# A nanobody against a DUF4440 domain-containing protein

An isoleucine on a helix stood out at this site, contacted by both CDR1 and CDR3 of the starting nanobody. It belongs to the target, a DUF4440 domain-containing protein from Actinomycetota. Nothing here was measured: all structures and effects on binding are predictions.

Target sequence: MSAQDDAELVRRGYEAFIAGDMEWLNEHLHENVVWHVPGHNVTSGDYRGREDVLGFFAKAVQLALPEFEMHDIVASDDHVVALTTIRWRRNDNGETFQDRIGQVFHLLEGQVVEVWTMGEDLAGYDRFLEGAPA

Starting nanobody: QVQLQESGGGLVQPGGSLRLSCAASGSTSTIRIMGWYRQDPGKGRELVALISRSGIAGYAGSVKGRFTISRDNAKNTVYLEMSSLKPEDTAVYYCNAIAGGGRLRLDGFWGQGTQVTVSS

A model of the two together, with the target as the first chain:
């Protein structure tokens, strides 16, 4: 698998997430995937395994509706970094938040095995989610 | 573009039952999740129940075991069966749809709301 193939897989992953293509998402998550969600909000923590990660995706979109603006997707041997601006809208009250993030994907044989996210304003995101139901 | 039309609200005594309906029209193939929220005057909208395109349902803790969400894909309609109604279930109930499938964005659509009143 080339670095370019890995970057394209991650790009397709964002598209599959927005489309709700659960079959594709499930096939490209490693069975032992770990998804790290940073911060101190209702979504923060580690999600382990395909079912837990897909459950997190479902829960997260009903809290806040994303729009991803992709700046670049760069890859090395084992990692892909997606550089994006995310614009969020709370589904319950319409409040908005915007951040620039680097989302890091560790791939193994065409499957995502680990993810973590670095954001410019994590504290702001935590505040944006205050009052959200668990 | 998605349009949502609620119906089925009304006045009911405590312990009673109601069935809400929400018919979707427009670009319905783009809908990923439909659900019900409710709102008291002066408060934000509270999630009540959700259902995915595949029929997987979720509920707020306050209504679990009393409310059932279901969908009829042929009619593009979701239903909320409400039983064992309590005065605290009194609210305007809004249908919500979350849609996507392009431009890396999710959009939310809302109905006009239907009043549910539970009182003796």
């Amino acid at each position: 698998m080339s670095a370019q193939d890995d970057a394209e897989l991650v790009r397709r992953g964002y598209e599959a997430f927005i489309a709700g293509d659960m079959e594709w998402l499930n096939e490209h998550l490693h069975e032992n995937v770990v998804w790290h969600v940073p911060g101190h909000n209702v979504t923060s923590g580690d999600y382990r395994g395909r079912e837990d990660v897909l459950g997190f995706f479902a829960k997260a979109v009903q809290l806040a509706l994303p729009e991803f603006e992709m700046h670049d997707i760069v890859a090395s041997d084992d990692h892909v970094v997606a550089l994006t601006t995310i614009r969020w809208r709370r589904n319950d009250n319409g409040e908005t938040f915007q951040d620039r993030i680097g989302q890091v994907f560790h791939l193994l044989e065409g499957q995502v095995v680990e993810v973590w996210t670095m954001g410019e304003d994590l504290a702001g995101y935590d505040r944006f989610l205050e009052g959200a139901p668990a | 573009q998605v349009q949502l039309q609620e119906s089925g609200g009304g006045l009911v005594q405590p312990g009673g039952s109601l069935r809400l309906s929400c018919a979707a029209s427009g670009s319905t193939s783009t809908i990923r999740i439909m659900g019900w929220y409710r709102q008291d005057p002066g408060k934000g909208r509270e999630l009540v129940a959700l259902i995915s395109r595949s029929g997987i349902a979720g509920y707020a803790g306050s209504v679990k075991g009393r409310f059932t969400i279901s969908r009829d894909n042929a009619k593009n309609t979701v239903y909320l069966e409400m039983s064992s109604l309590k005065p605290e279930d009194t609210a305007v109930y809004y249908c919500n749809a979350i849609a996507g499938g392009g431009r890396l964005r999710l959009d939310g659509f809302w109905g006009q709301g239907t009043q549910v009143t539970v009182s003796s």

Residues are numbered sequentially along each chain, without an antibody scheme. Each variant was made from the current lead and compared with it.

## The CDR2 rim

The change S54E in CDR2 was predicted to strengthen binding. Ser54 had made no steady contact, whereas glutamate just reached target Gly20 and Met22. Such light contact hardly explains the gain, but S54E was carried forward.

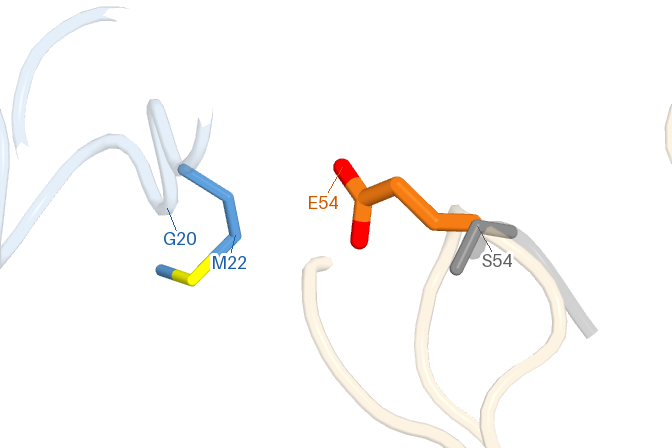
S54E beside target Gly20 and Met22, with the old side chain gray, the new one orange and target residues blue. Dashes in these pictures mark polar contacts in a single prediction; the description keeps to bonds found in a majority of the models.

## CDR3 along the target's strands and helices

With G108F, predicted binding was much weaker. Gly108 had grazed target Leu65 and Asn91, and the variant could not be placed reliably on the target. There may be no room for a ring here.

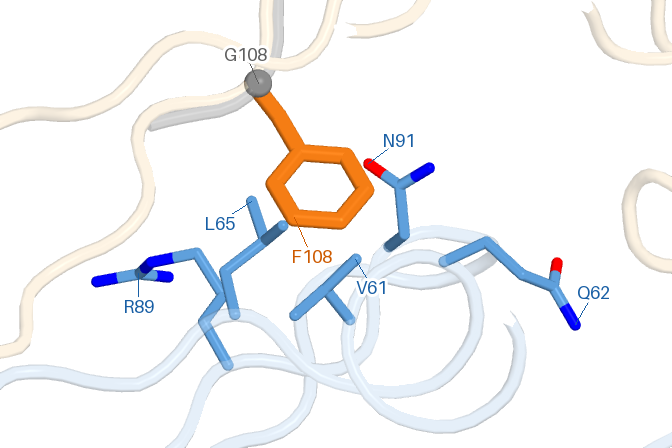
G108F overlaid on the earlier pose, near target Gln62, Leu65, Arg89 and Asn91.

L104I greatly weakened the modelled interaction. Leu104 had rested against target Tyr14, Glu15, Ile18, Phe68 and Met70, its backbone hydrogen-bonded to that of Phe68. Isoleucine left the pose uncertain, perhaps because branching nearer the backbone fits poorly here.

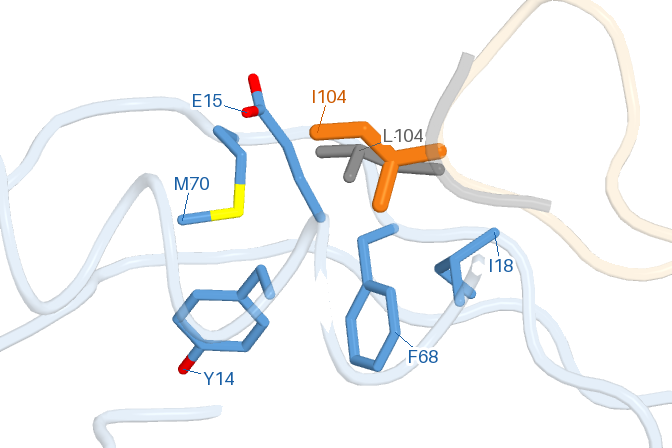
L104I among target Tyr14, Glu15, Ile18, Phe68 and Met70.

Combining I33Q in CDR1 with N96R and R105Y in CDR3 made predicted binding far weaker. Ile33 had brushed target Ala58 and Val61, Asn96 had hydrogen-bonded to target Asn91, and Arg105 had lain against target Glu67. No dependable complex emerged, and no single change can be blamed.

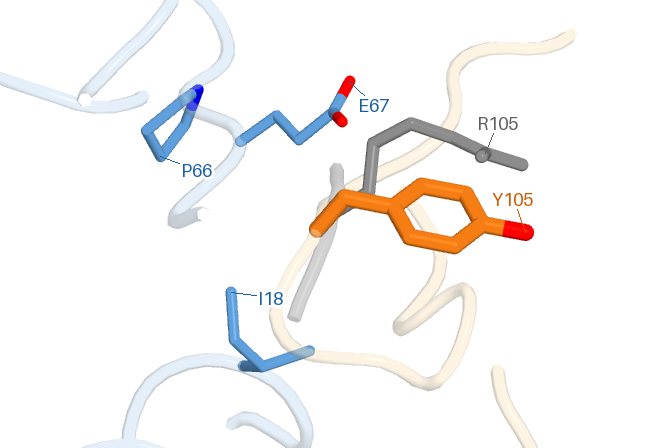
R105Y near target Ile18, Pro66 and Glu67.

G58D in CDR2, together with G101V and L106I in CDR3, gave stronger predicted binding. Position 58 still made no steady contact, while Val101 now brushed target Ile18. Ile106 kept leucine's contacts with target Ile18, Val61 and Pro66, including the backbone hydrogen bond to Pro66, and traded Leu65 for Phe17.

Elsewhere, binder Arg103 and Asp107 gained salt bridges to target Glu15 and Arg89, respectively. Binder Arg32 exchanged target Ala19 for Val61, and Leu104 lost target Tyr14 and Glu15. The loop may have settled into better charge pairing, though the credit cannot be divided. All three changes entered the current lead.

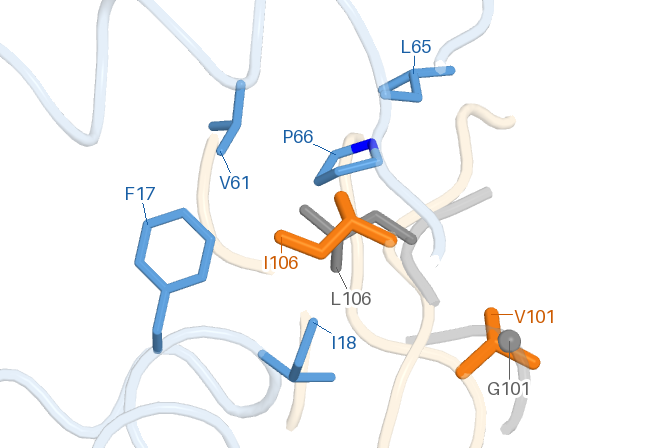
L106I and G101V with target Phe17, Ile18, Val61, Leu65 and Pro66.

G108L was predicted to weaken binding sharply. Glycine had sat lightly against target Leu65, Arg89 and Asn91, and leucine, like phenylalanine, left no trustworthy pose. The loop probably needs glycine's small size or backbone freedom.

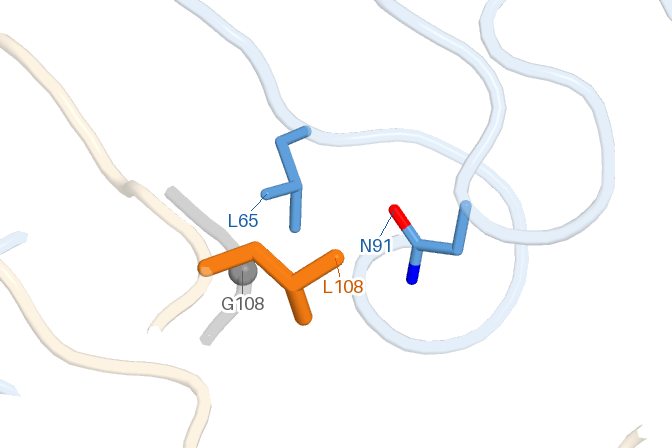
G108L beside target Leu65 and Asn91.

## Contacts with the target's loops

The modelled interaction got much weaker with N96D, at the base of CDR3. Aspartate still hydrogen-bonded to target Asn91, so the contacts do not explain the loss. A negative charge may be costly to bury here, with target Asp92 nearby.

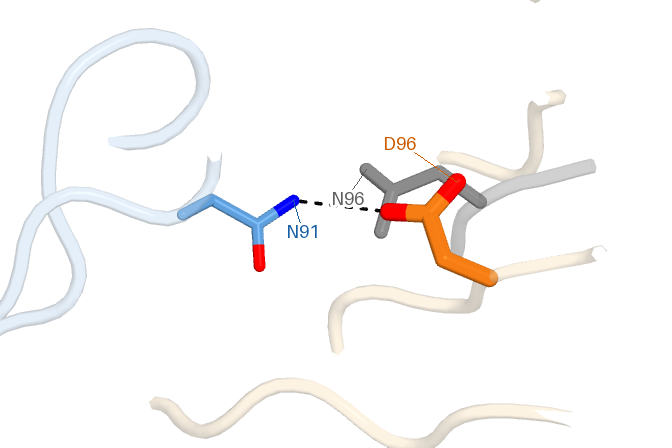
N96D facing target Asn91.

R53N in CDR2 left predicted binding about the same and was not kept. Arg53 had hydrogen-bonded to the backbone of target Gly20, while asparagine found no steady partner. That bond apparently contributed little.

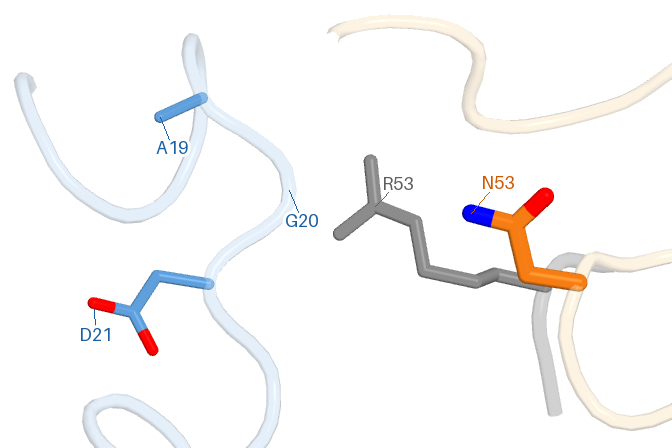
R53N near target Ala19, Gly20 and Asp21.

## Charged and nonpolar side chains of CDR3

Predicted binding was weaker for the variant carrying R53G, I98T and L104D. Gly53 lost the bond to target Gly20, and Thr98 kept target Leu65 but gave up Val61 and Gln62. Asp104 retained the backbone bond to target Phe68 but no longer packed against it, and sat near the like charge of target Glu67. Lost packing and repulsion are both plausible causes, though neither was isolated.

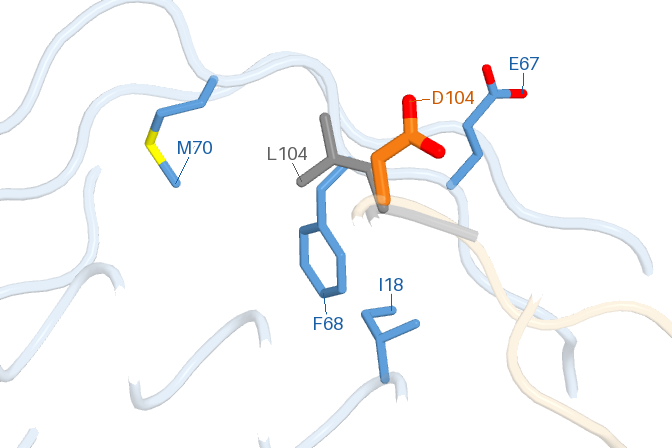
L104D with target Ile18, Glu67, Phe68 and Met70.

D107T weakened the modelled interaction. The salt bridge from Asp107 to target Arg89 gave way to a glancing contact with target Leu65, suggesting that the charge pair was useful.

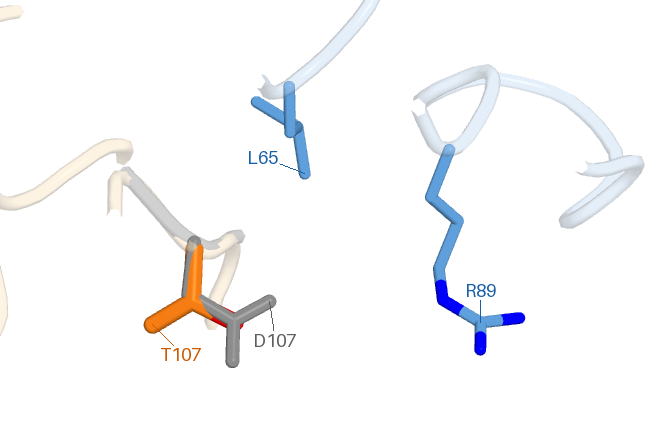
D107T beside target Leu65 and Arg89.

Together, L104N, I106R and D107L were predicted to weaken binding greatly. They replaced the leucine against target Phe68, the isoleucine among target Phe17, Ile18, Val61 and Pro66, and the aspartate paired with target Arg89. The variant had no reliable placement. Each change looks mismatched to its surroundings, but their shares are unknown.

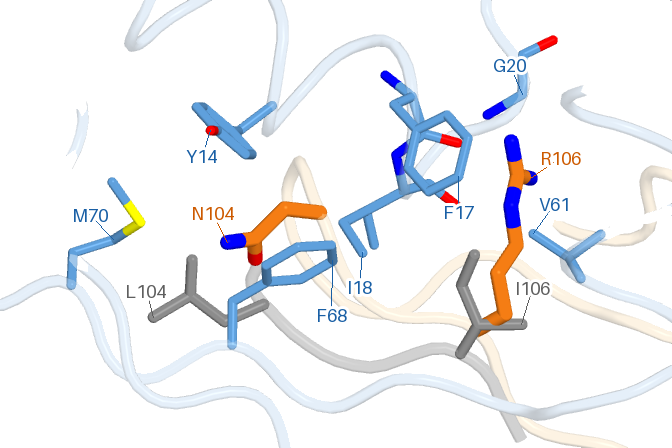
I106R and L104N overlaid on the earlier pose, near target Tyr14, Phe17, Ile18, Val61 and Phe68.

With R103K, predicted binding was essentially unchanged. Lysine preserved the salt bridge to target Glu15, although binder Tyr37 lost contact with target Asp92. Either positive side chain seemed adequate, and the current lead kept arginine.

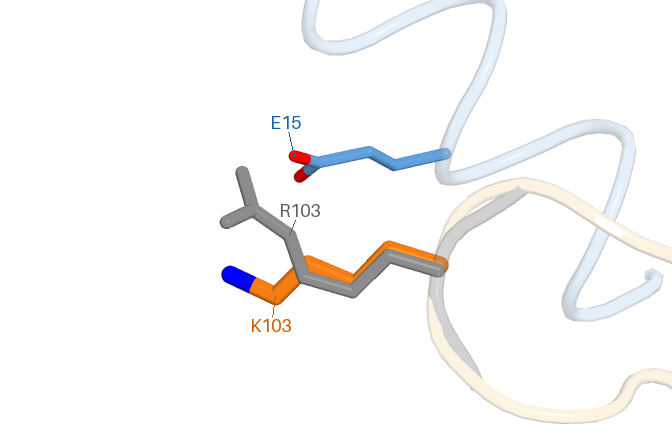
R103K facing target Glu15.

R105G made predicted binding much weaker. Arg105 had lain along target Glu67, whereas glycine only skimmed Ile18, Pro66 and Glu67. Binder Arg103 also lost its bridge to target Glu15, and Arg32 its contact with target Val61, so glycine may have loosened the loop.

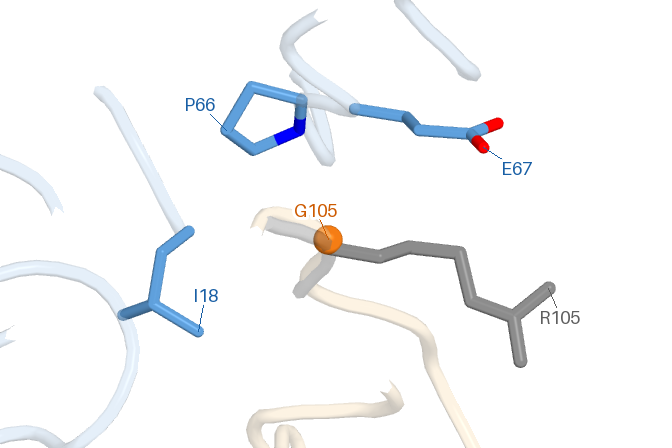
R105G near target Ile18, Pro66 and Glu67.

After I98Y, the modelled interaction was far weaker. Ile98 had fitted against target Val61, Gln62 and Leu65; tyrosine kept only Leu65 and reached Asn91. Framework Tyr37 shifted its hydrogen bond to the backbone of target Asn91 and lost target Asp92, while binder Leu50 lost target Gln62. The ring probably displaced its neighbours, and new contacts from binder Thr30 and Ile33 to target Ala19 and Val61 did not compensate.

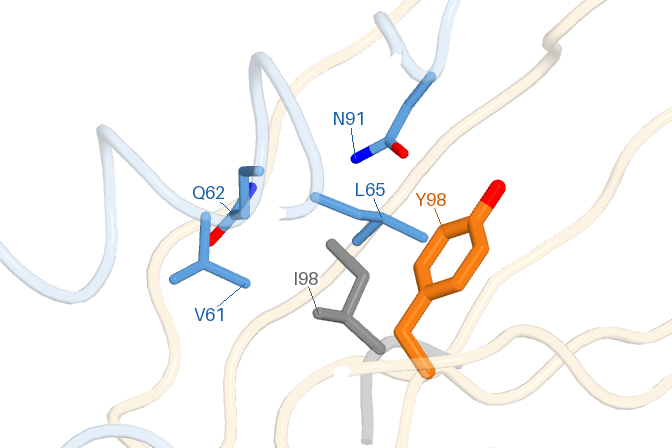
I98Y among target Val61, Gln62, Leu65 and Asn91.

## The CDR3 tip and its flanks

G100Q made the modelled interaction stronger and was carried forward. Glycine had only grazed target Ile18, while glutamine lay against Ile18 and Ala19. Binder Leu104 regained target Tyr14 and Glu15, although Arg32 lost target Val61 and Ile106 lost target Phe17. Fuller coverage of the helix end may explain the gain.

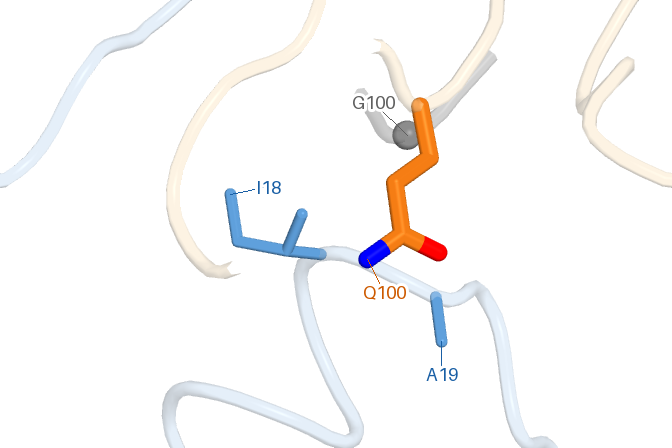
G100Q beside target Ile18 and Ala19.

A variant with R103Q, L104I and G108R had much weaker predicted binding. It removed the charge facing target Glu15, reshaped the side chain against target Tyr14 and Phe68, and added bulk and positive charge near target Arg89. The pose was unresolved, as it had been with L104I alone and with other large residues at position 108.

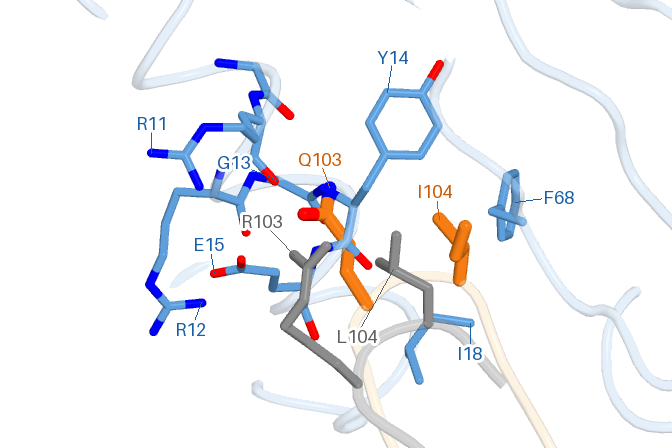
L104I and R103Q overlaid on the earlier pose, near target Tyr14, Glu15, Ile18 and Phe68.

## The whole interface

The best design carried S54E, G58D, G100Q, G101V and L106I. Its predicted binding was far stronger than that of the starting nanobody, and its interface was modelled with confidence.

Final nanobody: QVQLQESGGGLVQPGGSLRLSCAASGSTSTIRIMGWYRQDPGKGRELVALISREGIADYAGSVKGRFTISRDNAKNTVYLEMSSLKPEDTAVYYCNAIAQVGRLRIDGFWGQGTQVTVSS

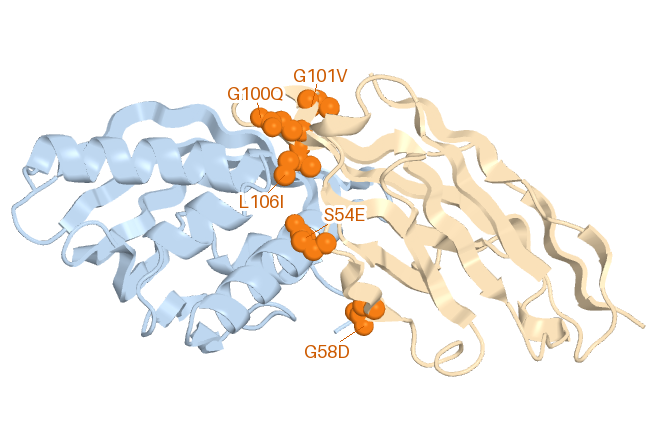
The final complex, with the target pale blue, the binder pale orange and side chains that differ from the start as orange spheres.

The predictions favored a CDR3 that pairs its backbone with target Pro66 and Phe68 and covers the neighbouring helices with aliphatic side chains: Ile98, Leu104 and Ile106, the last introduced only in combination. Around that core, they favored a positive residue at 103 for target Glu15, aspartate at 107 for target Arg89, arginine at 105 along target Glu67, and neutral Asn96 for target Asn91.

Outside CDR3, binder Arg32 hydrogen-bonded to the backbone of target Phe17 and Ile18, and framework Tyr37 and Trp110 met target Asn91, though none of them was varied. Predicted gains came from Glu54 and Gln100, at positions that had made little or no contact.

The predictions argued against bulk at 108, tyrosine at 98, aspartate at 96, glycine at 105 and even the conservative change from leucine to isoleucine at 104.